Designing a minibinder against the bacterial GMP/IMP nucleotidase YrfG

Target sequence: MVQYLSSERQKTMHKEIPLKEIKYVLLDLDGTLLDLYFDDYFWAHLVPEKYAEKHDISFGAAKDYLYSTYKSHEKTLNWCDIDFWSRELNLDIPALKEQIRHLIEVHPHVIEFLELMREQKKKIYLLTNAHGKTVKIKLRKTKIGKYFDDVLCSFDVGHPKEFVEFWEKAQKKLGFNKENSVFIDDTEDVLKSARDFGIKYLIFKSSANSKAEPKKADGFITIHDFRELM

Starting binder: VAEQIREQAEIVAERVPDLLQPQDTEKELYDKGYNFAQAAVKKVKDLAEASGDPEIKALAEKVIDEIYDIVYDALEEQVAKVRAALAQ

Folding the sequences together gives this model.
């Protein structure tokens, strides 16, 4: 059947996602609303630098150790636990995040998108694997916290977003409806989990880190810039 | 102890304008801001730890956030001025 090819398709919202049907806007934080460069720099450069200094080893040795250590905790609650990392690495991780808070930046057109969703009376929920302490730093810096009706962190839910149990508990707490929800995330495995749970509208944010190549997630509606949803 | 902790944010707010000088480089501003914030934060943490009171520890966490916001908001404003002057 012929798709809509009229000039109305040049408007701010993706034609495959009818804005009128959306009541709940579920948003990832890092990589989706905020430039992932901060997090990539923090874990790939700043933490290894400080670890190397503390343990009197080379930067390369620190990077190798940390990569192995990060890998061993992926998709666990330890990954999401800033206090675990502070103890494991013997570093004041929250303080180190404050040291580079100037790198915390909102992606282009995100604020305009959030304002539009508020004007249209959508419920806006932040769903993140980031620890609450990290979320506080980022929301203090960016001033975007006022746009969210609620914030859920995986550590407090008890499951990372990659697991259906996260979604079951998130729905129970927030009361969103699968049929009237859109979820936006820069991580394919998280979007697959949301799809398995039954969220009707799913969007992949490809341009997570402003200094890296856009990612791909075949099988999902993809945006590079939030202007595409306006 | 609670009063001492609350006073730290006020002390920081009063001293930050004098700390961040117009002639400072961007690197000097970030170094000064970090060192000053960490010193103030340490005082708050020490007071809270000595207390052992959960309500005092919760207050301390809030004040620590205020200290970082005060210092870095002022720092970012001053860095913007330094960058504007160099662009001329």
């Amino acid at each position: 059947m012929v798709q809509y090819l009229s000039s109305e398709r040049q408007k701010t919202m993706h034609k495959e996602i009818p804005l009128k049907e959306i009541k709940y806007v579920l948003l990832d934080l890092d990589g989706t609303l905020l430039d992932l460069y901060f997090d990539d720099y923090f874990w790939a450069h700043l933490v290894p630098e400080k670890y190397a200094e503390k343990h009197d080893i080379s930067f390369g040795a620190a990077k190798d150790y940390l990569y192995s250590t990060y890998k061993s905790h992926e998709k666990t609650l330890n990954w999401c636990d800033i206090d675990f990392w502070s103890r494991e690495l013997n570093l004041d991780i929250p303080a180190l995040k404050e040291q580079i808070r100037h790198l915390i930046e909102v992606h282009p057109h995100v604020i305009e998108f959030l304002e539009l969703m508020r004007e249209q009376k959508k419920k806006i929920y932040l769903l993140t694997n980031a620890h609450g302490k990290t979320v506080k730093i980022k929301l203090r810096k960016t001033k975007i916290g006022k746009y969210f009706d609620d914030v859920l962190c995986s550590f407090d839910v008890g499951h990372p977003k990659e697991f259906v149990e996260f979604w079951e508990k998130a729905q129970k707490k927030l009361g969103f409806n699968k049929e009237n929800s859109v979820f936006i995330d820069d991580t394919e495995d998280v979007l697959k989990s949301a799809r398995d749970f039954g969220i009707k509208y799913l969007i992949f944010k490809s341009s997570a880190n402003s200094k890296a190549e856009p990612k791909k997630a075949d099988g999902f509606i993809t945006i590079h810039d939030f202007r595409e949803l306006m | 102890v609670a009063e001492q902790i609350r006073e730290q944010a006020e002390i920081v707010a009063e001293r930050v304008p004098d700390l961040l000088q117009p002639q400072d480089t961007e690197k000097e501003l970030y170094d000064k801001g970090y060192n000053f914030a960490q010193a103030a934060v340490k005082k708050v943490k020490d007071l809270a730890e000595a207390s052992g009171d959960p309500e005092i520890k919760a207050l301390a966490e809030k004040v620590i956030d205020e200290i970082y916001d005060i210092v870095y908001d002022a720092l970012e404003e001053q860095v913007a001025k330094v960058r504007a002057a160099l662009a001329q």

Every structure and binding outcome here comes from prediction, with nothing measured in the laboratory.

What happens when the binder takes Q38Y in helix 2 and Y68D in helix 3? The modelled interaction gets much weaker, and the starting binder remains the working design. Q38 only grazed the target's A95, while Y68 lay against the target's E98. The variant cannot be placed reliably. Aspartate at 68 would set one negative charge beside another, a plausible problem, though the bulky tyrosine at 38 could also contribute.

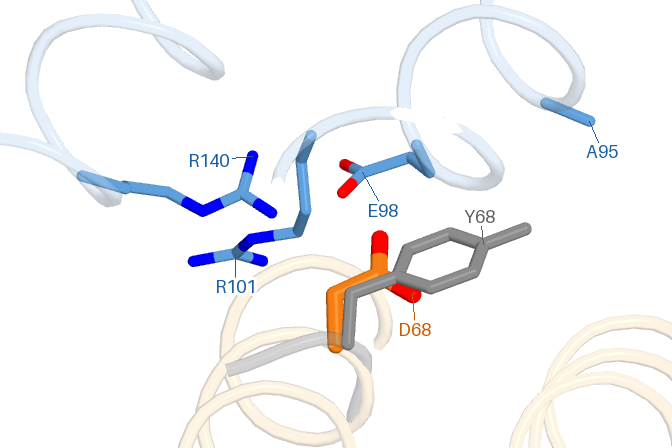
Y68D near the target's A95, E98, R101 and R140, with the variant laid onto the earlier pose, the old side chain in gray, the new one in orange and target residues in blue. The close-ups each come from a single predicted structure, whose polar contacts are dashed; the text counts only contacts that most of the models share.

How does the binder fare with Q21E in a loop and Y34H in helix 2? Predicted affinity increases, and this becomes the working design. Position 21 makes no lasting contact with the target in either form. H34 rests against the target's Q99 as the tyrosine did, while the binder's Y72 gains contact with Q99 and its E76 with the target's H102. The smaller ring may let the helices settle differently, but the two swaps share the credit.

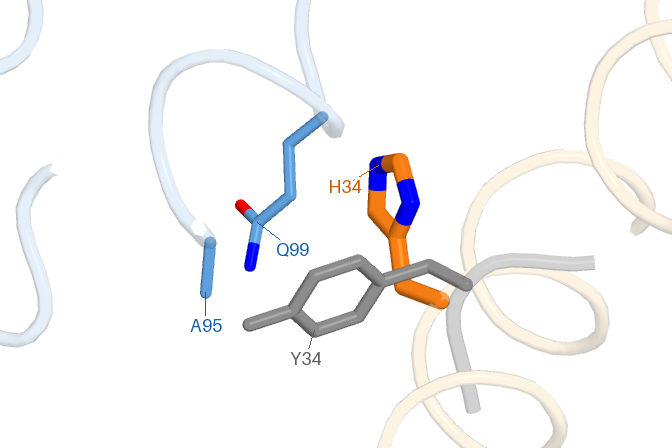
Y34H beside the target's A95 and Q99.

What do D73L and E76G do in helix 3? The predicted effect is strongly negative, so neither is kept. D73 formed a salt bridge with the target's R101, and E76 leaned on the target's H102. No dependable pose emerges for the variant. Removing acids near a positively charged surface could be costly, and glycine also tends to destabilize helices.

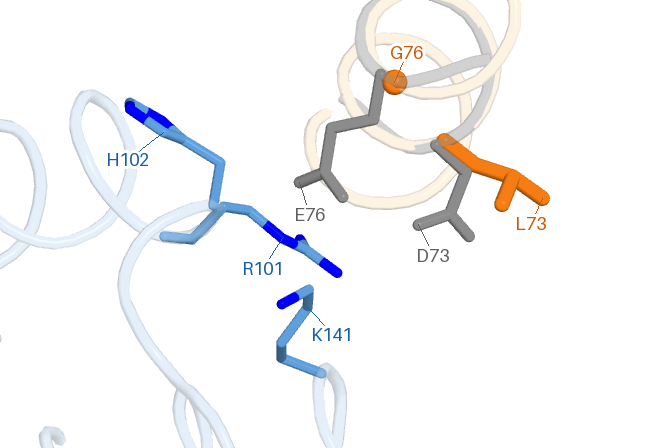
E76G and D73L with the target's R101, H102 and K141, the variant laid onto the earlier pose.

What follows from Y72D, also in helix 3? This variant is expected to be a much stronger binder and becomes the working design. Y72 lay across the target's E98, Q99 and R101, whereas D72 forms a salt bridge with R101 and sits against the target's K141. A short acid probably suits the space between these basic side chains.

The pose shifts as well. The binder's H34 now reaches R101, and its Q38 touches E98 and hydrogen bonds to the backbone of the target's A95. The binder's K45 gives up a salt bridge with the target's D92. Its D65 loses one with the target's K136 but also escapes the like charge of E98.

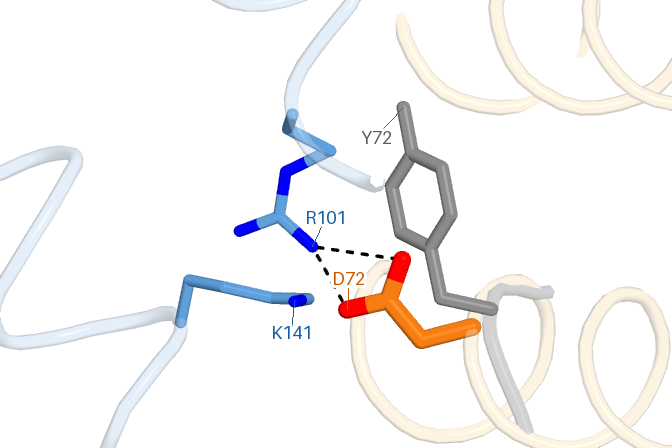
Y72D with the target's R101 and K141, the old binder laid onto the new pose.

How do Y30T and H34L in helix 2 affect the design? Predicted affinity decreases sharply, and the working design stays as it is. Y30 rested on the target's H102, while H34 fitted against the target's Q99, R101 and H102 and hydrogen bonded to H102. The variant's placement is uncertain. Both rings are gone and leucine's side chain cannot hydrogen bond, so either swap could be responsible.

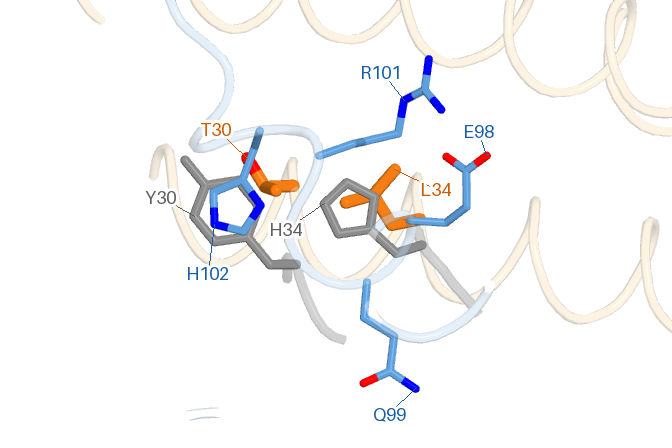
H34L and Y30T with the target's E98, Q99, R101 and H102.

What about Y30M by itself? It is computed to be highly unfavorable and is dropped. Tyrosine lay against the target's H102, and with methionine there is no trustworthy pose to inspect. A flexible chain may be a poor substitute for a broad, rigid ring next to histidine.

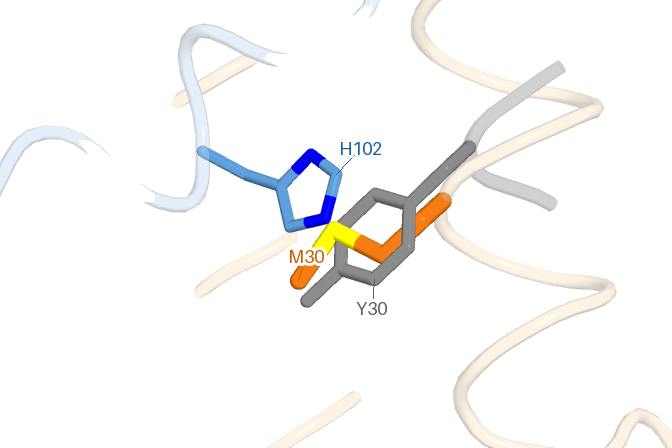
Y30M beside the target's H102.

What comes of E61R and D65N in helix 3? The modelled interaction weakens greatly, and both are set aside. E61 formed salt bridges with the target's K136 and R140, but R61 finds no stable partner. N65 still touches R140, with a hydrogen bond replacing the salt bridge of D65. The binder's N35 gains a hydrogen bond to the target's Q99. Reversing one negative charge and erasing another probably leaves this basic patch poorly matched.

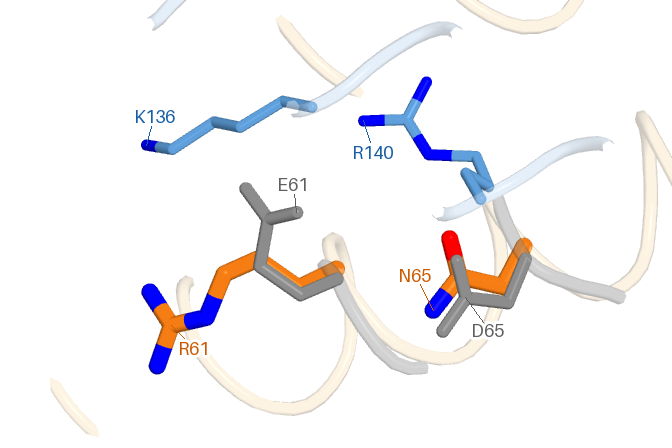
D65N and E61R with the target's K136 and R140.

How does the pair D65E and D72T perform? The variant is expected to be a far weaker binder and is not retained. D65 paired with the target's R140, while D72 paired with the target's R101 and touched its K141. No reliable arrangement is found after the swaps. Threonine removes the charge at 72, a likely cost, although the longer acid at 65 may matter too.

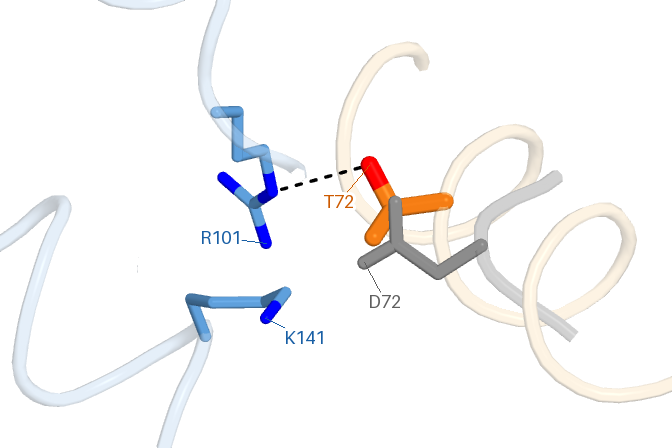
D72T with the target's R101 and K141.

What is the effect of K27L with H34Y in helix 2? The predicted effect is strongly negative, leaving the working design unchanged. Neither residue at 27 engages the target consistently. Y34 touches the target's Q99, R101 and H102 as histidine did, with a hydrogen bond to the backbone of H102. However, the binder's Q38 loses contact with the target's E98, and its Y68 loses a hydrogen bond to that residue. The larger ring may disturb its neighbours, but its effect cannot be separated from that of K27L.

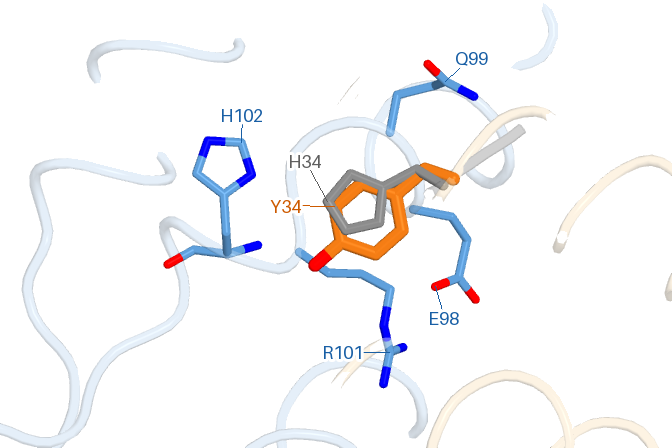
H34Y with the target's E98, Q99, R101 and H102.

What does H34N do alone? Predicted affinity decreases, so histidine stays. N34 hydrogen bonds to the target's R101 and the backbone of its Q99, but lacks histidine's close fit against those residues and H102. Although the binder's D72 gains packing against R101, its Q38 leaves the target's E98 and its E61 loses salt bridges with the target's K136 and R140. Hydrogen bonding alone apparently does not replace the ring.

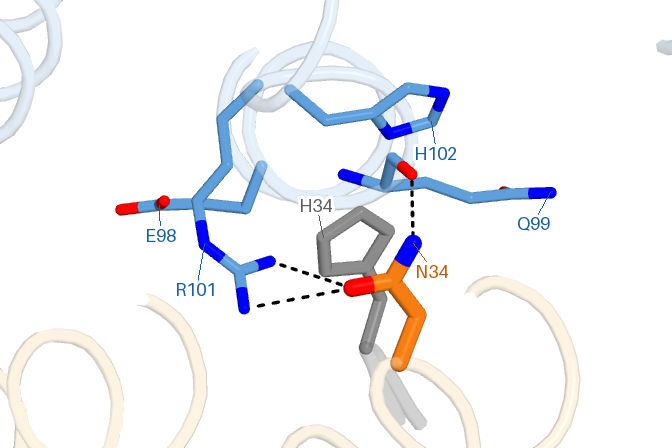
H34N with the target's E98, Q99, R101 and H102.

What happens with D69T in helix 3? The modelled interaction becomes much weaker, and the swap is discarded. D69 formed a salt bridge with K143 in a target loop, whereas T69 merely brushes the target's R140. The binder's D73 picks up K143 and its D65 picks up the target's K136, but its E61 loses R140 and its Q38 loses the target's A95 and E98. The charge at 69 may help hold the whole interface in position.

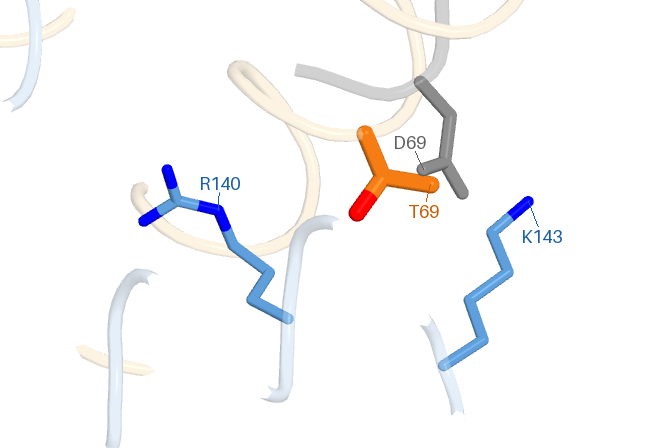
D69T with the target's R140 and K143.

How does D72E compare with the working design? It is computed to be very unfavorable, and aspartate is retained. E72 keeps the salt bridge with the target's R101 and the contact with its K141, and also presses against R101. These contacts do not explain the decline. The extra length and flexibility of glutamate may suit the site poorly despite its identical charge.

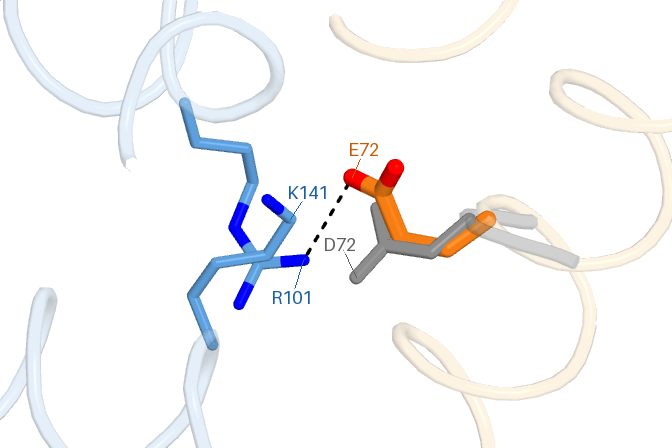
D72E with the target's R101 and K141.

What results from Y30T in helix 2 together with E61D in helix 3? Predicted affinity falls steeply, and neither swap carries forward. T30 still touches the target's H102, as Y30 did. D61 only skims the target's K136, where E61 formed salt bridges with K136 and R140. The shorter acid may lack the reach, though the smaller residue at 30 could also account for the result.

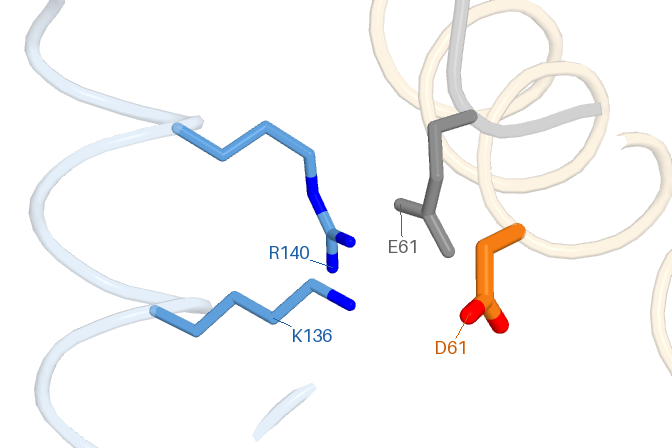
E61D with the target's K136 and R140.

How does the design respond to H34R? It is expected to be a much weaker binder, so H34 remains. Arginine keeps contact with the target's Q99 but loses the target's R101 and H102, including the hydrogen bond to H102. A long, positively charged side chain is probably ill suited to a position beside R101.

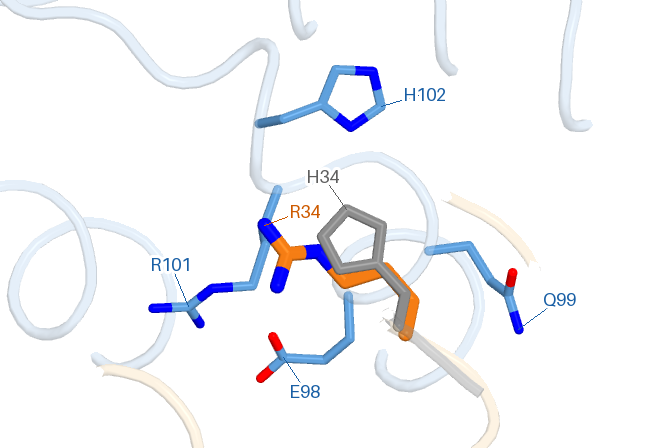
H34R with the target's E98, Q99, R101 and H102.

What does Y30T do on its own? The predicted effect is large and negative, and tyrosine is kept. Threonine maintains contact with the target's H102, but the binder's Q38 loses its hydrogen bond to the backbone of the target's A95. Together with Y30M, this suggests that the ring supplies more than simple contact. It also means Y30T could explain the declines in the earlier pairs that included it.

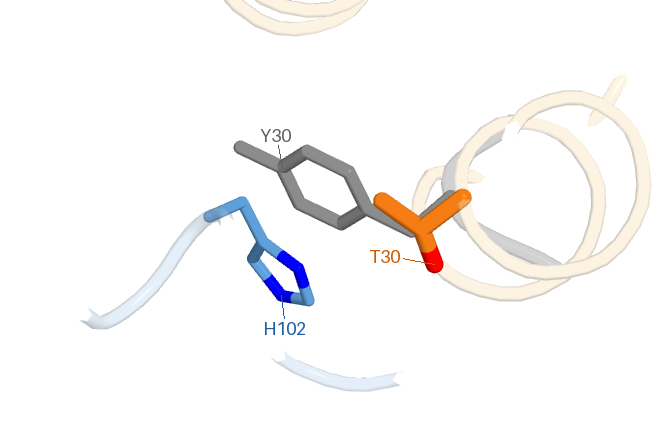
Y30T beside the target's H102.

What about Q38V in helix 2 with I64M in helix 3? The modelled interaction gets far weaker, and the pair is not adopted. V38 still touches the target's E98, but its nonpolar side chain cannot reproduce glutamine's hydrogen bond to the backbone of the target's A95. I64 sat against the target's R140, which M64 hardly reaches. Either loss could contribute.

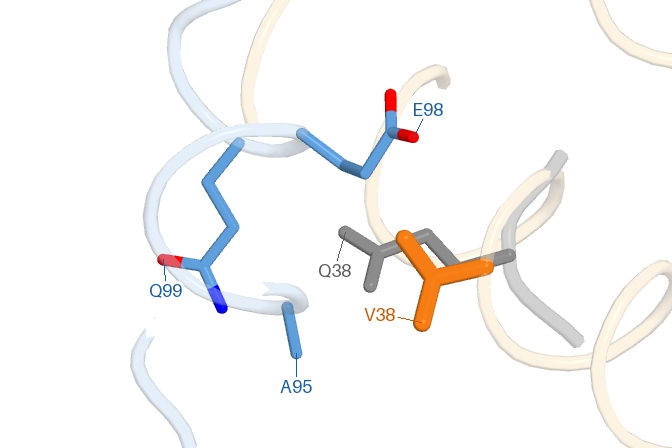
Q38V with the target's A95, E98 and Q99.

What follows when H34Y is paired with D46N in helix 2? The combination is computed to be unfavorable, and the working design stands. Position 46 has no persistent target contact before or after. Y34 again keeps histidine's contacts with the target's Q99, R101 and H102 and hydrogen bonds to the H102 backbone. The binder's N35 gains a hydrogen bond to Q99, while its Y68 loses contact with the target's R140. Both pairs that restore tyrosine fare worse, which hints at a preference for histidine without isolating it.

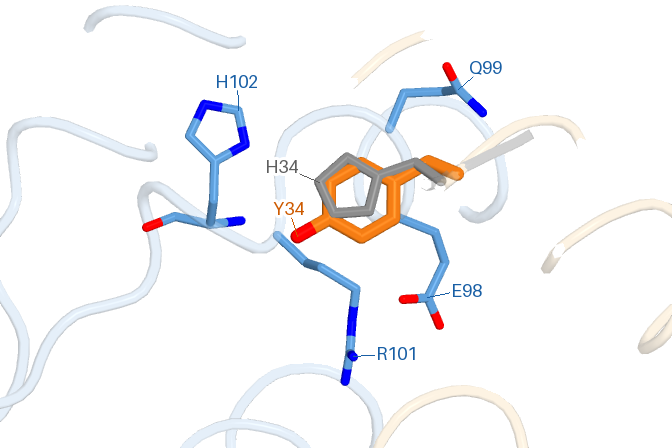
H34Y with the target's E98, Q99, R101 and H102.

The best design carries Q21E, Y34H and Y72D. It has a confidently modelled interface and is expected to be a much stronger binder than the starting design.

Its sequence: VAEQIREQAEIVAERVPDLLEPQDTEKELYDKGHNFAQAAVKKVKDLAEASGDPEIKALAEKVIDEIYDIVDDALEEQVAKVRAALAQ

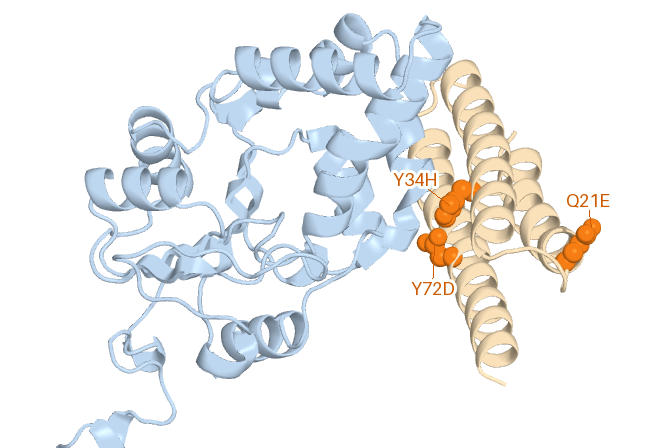
The whole final complex, with the target in pale blue, the binder in pale orange and the side chains that differ from the start as orange spheres.

For this target, the predictions favor a row of acids along binder helix 3 facing a basic surface. E61 meets the target's K136 and R140, D65 its R140, D69 its K143, and D72 its R101 and K141. Single swaps support aspartate at 69 and especially at 72, where even glutamate fares poorly. Between the acids, I64 lies against R140, and Y68 touches R101 and R140 while hydrogen bonding to the target's E98. The evidence for positions 61, 64, 65 and 68 comes only from paired swaps and modelled contacts.

On binder helix 2, the predictions favor tyrosine at 30 against the target's H102, and histidine at 34, a compact, hydrogen-bonding ring that fits against the target's Q99, R101 and H102. Glutamine at 38 offers a hydrogen bond to the backbone of the target's A95, though it too was changed only in pairs. The predictions argue against removing or reversing the interface's negative charges, treating aspartate and glutamate as interchangeable, giving up the rings at 30 and 34, or placing a positive charge beside the target's R101.